Q: How does a small helical binder grip a site that mixes greasy side chains, exposed backbone and acidic groups?

A: It has to cover the nonpolar parts while leaving polar groups either a partner or access to water. Here that site spans loops and a helix on a translation initiation inhibitor from Rhizobiaceae. Every structure and outcome reflects a computer model's view of the interface, not a laboratory measurement.

Q: The target sequence is: MIKHLNPASMPTPVAPVYAQISIAPAGAFAFIAGQVAIDADGWLLGKDDHRLQAEQCFRNLKDALDALGVGTKHIVRMGLHVVRHRDELVATIFEAGHAVFGQSWPVCASIFLGVERLGHADWLVEIDAIVSLPTDFDAPRISG

The starting minibinder, our first incumbent, is: DYYDKFEEYLDQGNNTPLALFLFAILHVLNGETVDEALEFVDEAVEHGASERTAEAYREILEGYRDQ

Would swapping it for the A19G, L29I mutant improve our hit?

A: No, the prediction is a lateral change. In binder helix 2, Ala19 rests against target Ala15, whereas glycine only grazes Val14 and Ala15. Ile29 keeps leucine's contact with target His98 and adds Glu95. A loss and a gain may cancel, and neither mutation is kept.

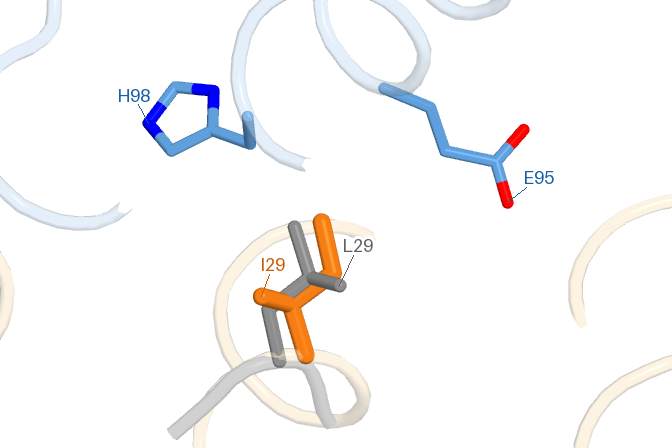
L29I beside target Glu95 and His98, with the old side chain gray, the new one orange and target residues blue. Throughout, dashed lines are the polar contacts of just the one model drawn; some don't hold up in repeat predictions, and the text doesn't count them.

Q: Would T53A leave the binder holding the target any differently?

A: No, predicted binding is essentially unchanged. Thr53, in helix 4, only brushes target Asp87, and alanine makes no stable contact, so there seems little to lose in this design. Threonine stays.

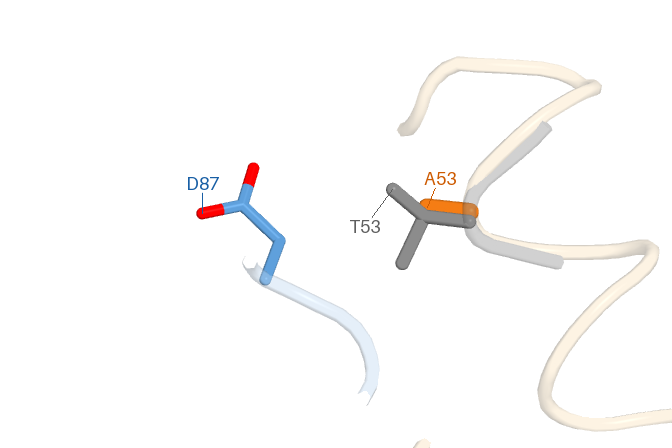
T53A beside target Asp87.

Q: Does A19K retain, exceed or fall short of the incumbent's binding?

A: It is predicted to fall short. Alanine fits against target Ala15, but the lysine mutant cannot be placed reliably, so its contacts are unknown. A long, charged side chain plausibly fits poorly so near the target loop.

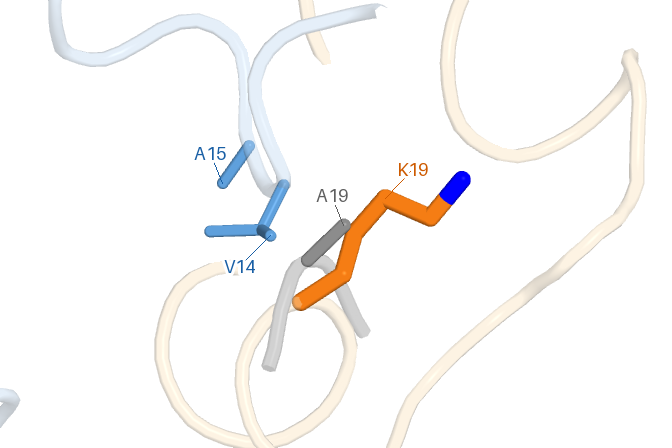
A19K beside target Val14 and Ala15.

Q: Would switching to Y2F with Y9W improve the design?

A: Yes, a predicted improvement, and this becomes the incumbent. Both positions lie in helix 1. Tyr2 lies against target His98, Trp105 and Val107; Phe2 meets Phe94, Gln103 and Trp105, keeping the backbone hydrogen bond to Gln103. Trp9 retains tyrosine's contacts with target Thr12, Ala15 and Pro16, and trades a hydrogen bond to the Pro13 backbone for packing against that residue. A broad indole ring generally suits prolines, but neither mutation can be credited alone.

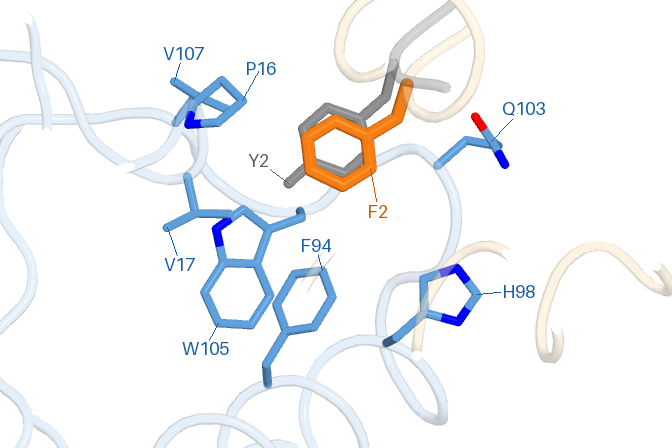
Y2F among target Phe94, His98, Gln103, Trp105 and Val107.

Q: Would T16S with L29G bind any differently?

A: Yes, more weakly in the model. Serine preserves the hydrogen bond from binder loop residue Thr16 to the target Val14 backbone. Glycine, however, gives up Leu29's packing against target Glu95 and His98, and tends to destabilize helices. That makes L29G the likelier cause, though it is not isolated.

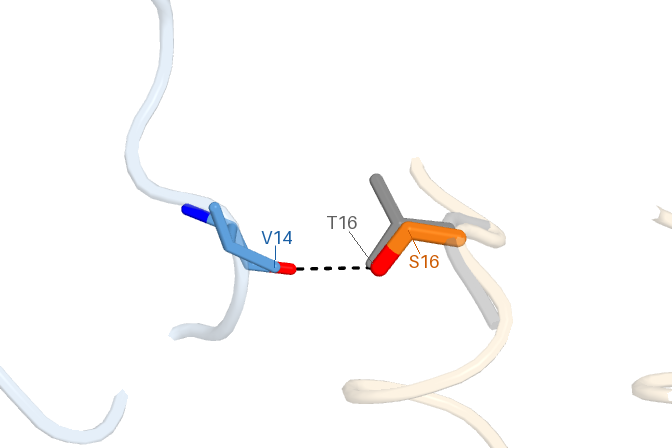
T16S beside target Val14.

Q: Does S50D match, beat or trail the incumbent?

A: It is expected to match it. Neither serine nor aspartate at this binder loop position holds a contact with the target. The incumbent's hydrogen bond from Thr53 to target Asp87 disappears without evident cost. Ser50 stays.

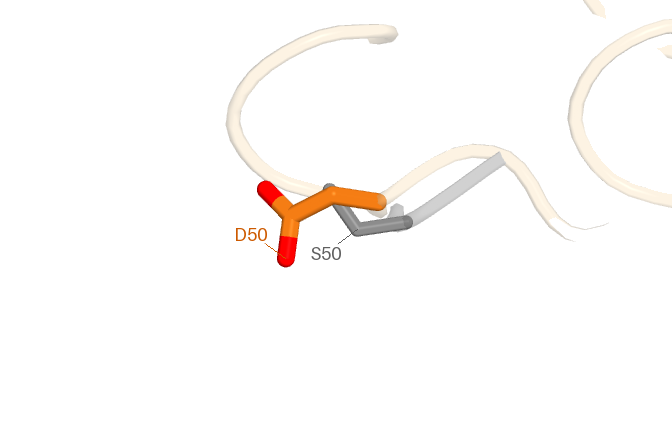
S50D, with no target residue near enough to draw.

Q: Would adopting A19G with Y57W improve our hit?

A: No, it is a predicted setback. Gly19 again only skims target Val14 and Ala15. In helix 4, Tyr57 touches target Glu88 and Ala91, while tryptophan keeps only Ala91. Binder Leu18 also loses target Val14, Leu22 loses Ala91, and Thr53 loses its bond to Asp87. Since A19G is tolerated alongside L29I, suspicion leans toward the bulkier ring, without proof.

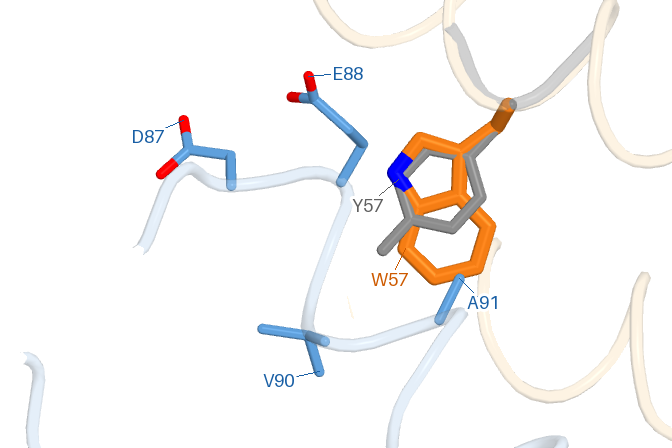
Y57W beside target Asp87, Glu88, Val90 and Ala91.

Q: Would F2Y with A56M alter binding?

A: Yes, computed binding is weaker. Tyr2 adds a hydrogen bond to the target Pro16 backbone, and Met56, in helix 4, meets target Glu88 just as alanine does. Elsewhere, binder Leu22, Ile25 and Thr53 lose interactions with target Val90, Ala91 and Asp87, respectively. Either enlargement might shift the binder against the target helix, outweighing the new bond.

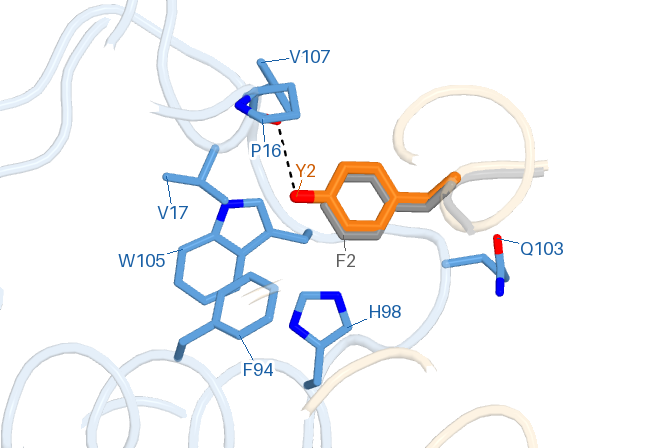
F2Y among target Pro16, Phe94, His98, Gln103 and Trp105.

Q: Does I60K retain, exceed or fall short of the incumbent's binding?

A: It exceeds it in the prediction and is carried forward. Ile60, in helix 4, scarcely reaches target Glu88 and Ala91. Lysine lies against Ala91, hydrogen bonds to Thr92 and forms a salt bridge with Glu95. Its hydrocarbon stem and positive tip appear to suit a surface where a methyl group sits beside a hydroxyl and an acid.

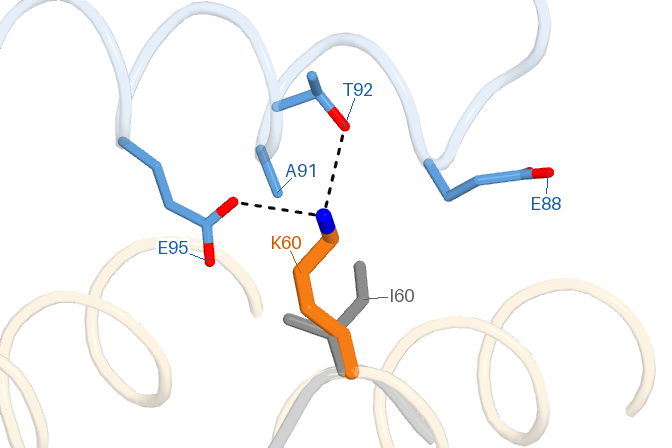
I60K beside target Glu88, Ala91, Thr92 and Glu95.

Q: Would trading that incumbent for its F21L mutant help?

A: Yes, it is a modelled improvement and becomes the incumbent. Neither residue at this helix 2 position has a lasting target contact. Binder Leu29 gains packing with target Glu95 and Lys60 with Thr92, while Leu18 loses Val90. The binder's own packing may adjust, but the contacts do not clearly explain the gain.

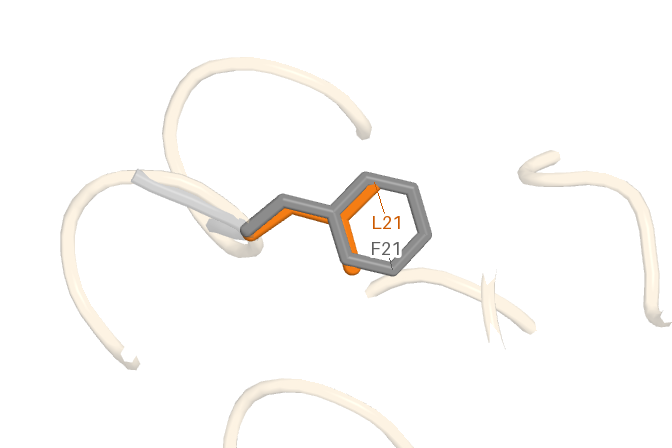
F21L, with no target residue near enough to draw.

Q: Would T16F make any difference to binding?

A: No, essentially none is predicted. Threonine's hydrogen bond to the target Val14 backbone gives way to ring packing against Thr12 and Val14, and binder Ala19 gains a backbone hydrogen bond with Val14. Leu29 and Lys60 lose their newly gained packing. The exchanges seem to balance, and Thr16 stays.

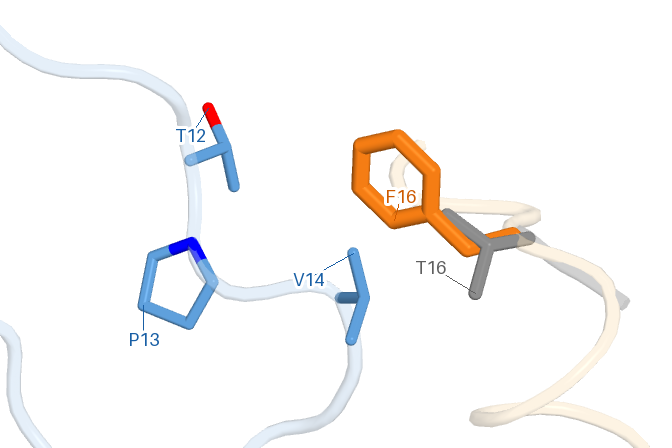
T16F beside target Thr12, Pro13 and Val14.

Q: Does Y57F equal, surpass or fall below the incumbent?

A: Its predicted binding falls below. Phenylalanine touches target Glu88 and Ala91 just as tyrosine does, although binder Lys60 loses its packing with target Thr92. The hydroxyl apparently matters, but it has no modelled hydrogen bond to the target, so the reason is uncertain.

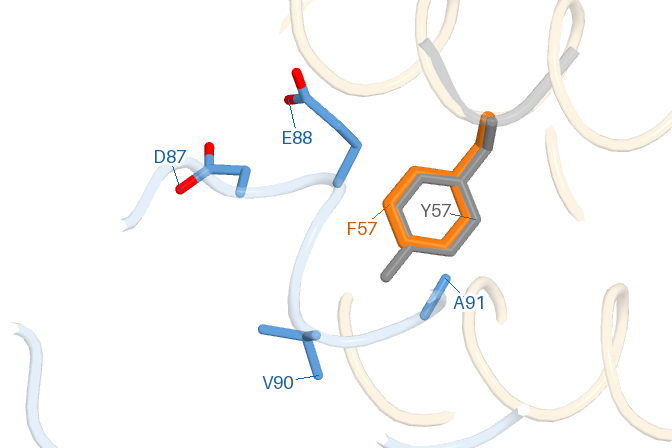
Y57F beside target Asp87, Glu88, Val90 and Ala91.

Q: Would swapping in K60Y improve our hit?

A: No, the model sees a large setback. Tyrosine touches and hydrogen bonds to target Glu95, but lysine's salt bridge and its contacts with Ala91 and Thr92 are gone. A rigid, neutral ring seems a poor substitute for a flexible cation, consistent with lysine also outperforming isoleucine.

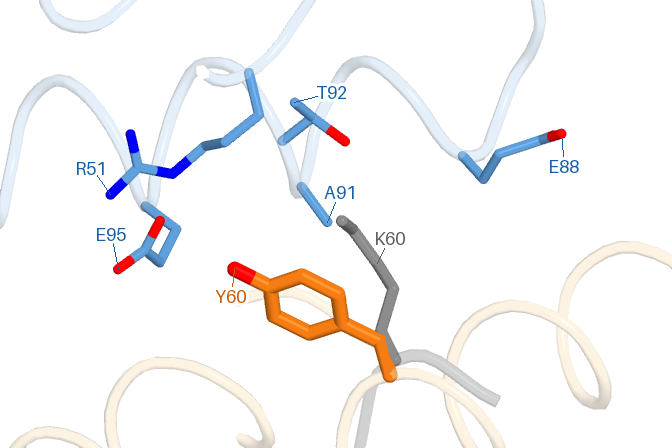
K60Y beside target Arg51, Glu88, Ala91, Thr92 and Glu95.

Q: Would A19T bind any differently?

A: Yes, it is expected to bind more weakly. Threonine hydrogen bonds to the target Val14 backbone and touches Pro16, but gives up alanine's contact with Ala15. Binder Trp9 also loses Ala15, and Phe2 loses target Val107. Despite some new contacts nearby, the branched side chain probably disturbs a close fit.

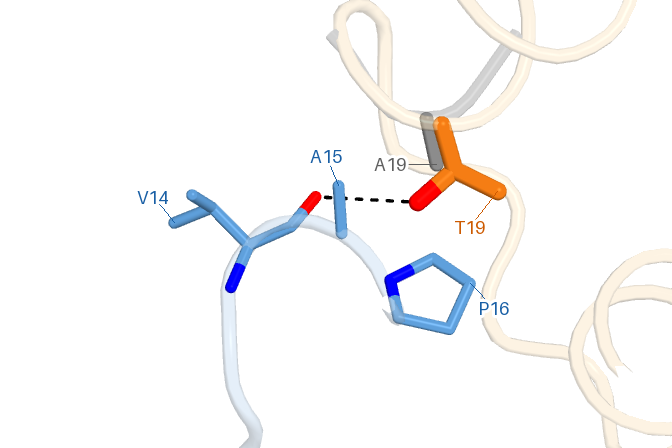
A19T beside target Val14, Ala15 and Pro16.

Q: Does Y3T with F6L retain, exceed or fall short of the incumbent's binding?

A: It falls far short in the prediction. In helix 1, Tyr3 hardly reaches target Gln103, while threonine hydrogen bonds to it through both backbone and side chain. Leu6 keeps phenylalanine's contact with target Pro16. Farther off, binder Leu22, Leu29 and Lys60 lose packing with target Val90, Glu95 and Thr92, respectively. The lost rings may support the binder's shape or seating, but the local contacts do not explain so large a drop.

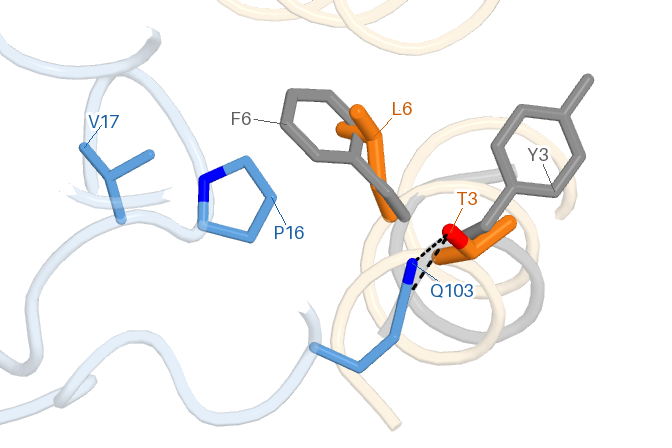
F6L and Y3T beside target Pro16, Val17 and Gln103.

Q: Would moving to D1S improve the design?

A: No, it is computed to be a sideways move. Asp1, at the binder's amino terminus, leans on target Gln103, while serine only brushes it. That contact appears to matter little, and Asp1 stays.

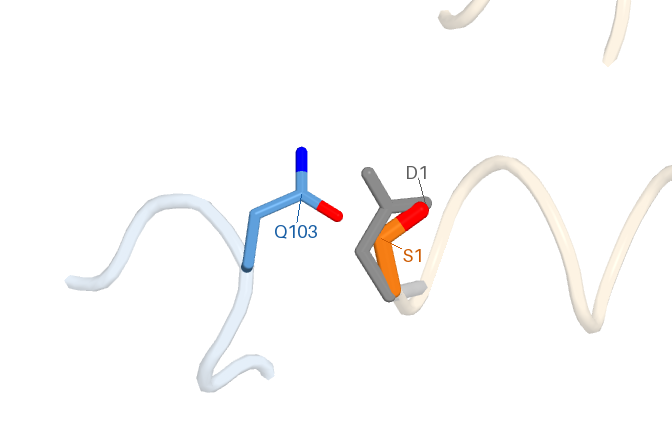
D1S beside target Gln103.

Q: Would A19K with L22F change the binder's grip?

A: Yes, the predicted grip is far weaker. Lys19 loses alanine's contact with target Ala15 and merely grazes Val14, while binder Thr16 loses its hydrogen bond to that loop. In helix 2, Leu22 spans target Val17, Val90, Ala91 and Phe94; phenylalanine exchanges Ala91 for Ala15. A19K is unfavorable alone in the starting design, so it probably contributes, but the share due to L22F is unknown.

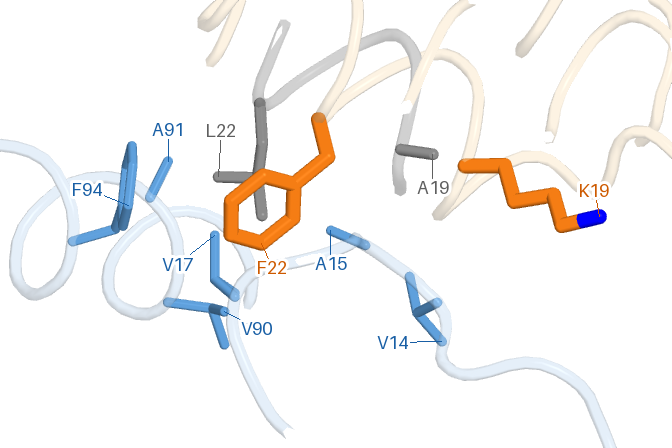
L22F and A19K among target Val14, Ala15, Val17, Val90, Ala91 and Phe94.

Q: Which design comes out best overall?

A: The one carrying Y2F, Y9W, F21L and I60K. It is predicted to bind far better than the start, with a confidently modelled interface.

Its sequence is: DFYDKFEEWLDQGNNTPLALLLFAILHVLNGETVDEALEFVDEAVEHGASERTAEAYREKLEGYRDQ

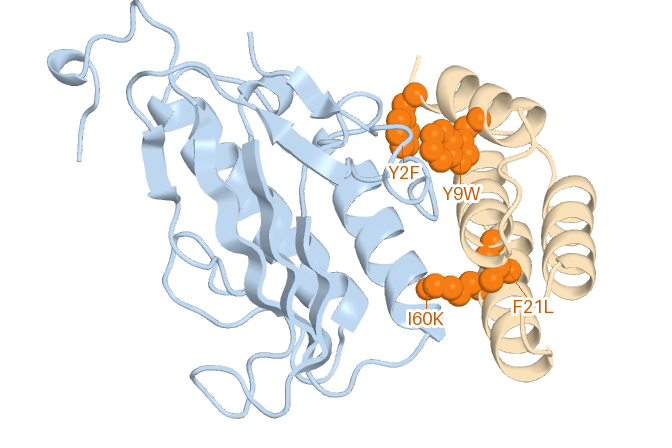
The whole final complex, with the target pale blue, the binder pale orange and the side chains changed by Y2F, Y9W, F21L and I60K as orange spheres.

Q: What does this target want from a binder?

A: The predictions favor aromatic side chains along helix 1: Phe2 against target Phe94, Trp105 and Val107, and Phe6 and Trp9 against the proline-rich loop. From helix 2, they favor a small residue at 19 beside target Ala15, with aliphatic Leu22, Ile25, Leu26 and Leu29 covering the target helix from Val90 to His98. Leucine is preferred to phenylalanine at binder position 21, even without direct contact.

Along the target's acidic stretch, they favor binder Tyr57 beside Glu88 and a flexible positive residue, Lys60, reaching Thr92 and Glu95, with binder Tyr64 also bonding to Glu95. Binder positions 1, 16, 50 and 53 each tolerate the single substitution tried.

They argue against enlarging residue 19, replacing Lys60 with isoleucine or tyrosine, and removing Tyr57's hydroxyl. Less certainly, because the mutations come in pairs, they disfavor glycine at 29 and losing the rings at 3 and 6. Several mutants gain a hydrogen bond yet are predicted to bind more weakly, so the fit across both loop and helix appears to count for more than an added bond.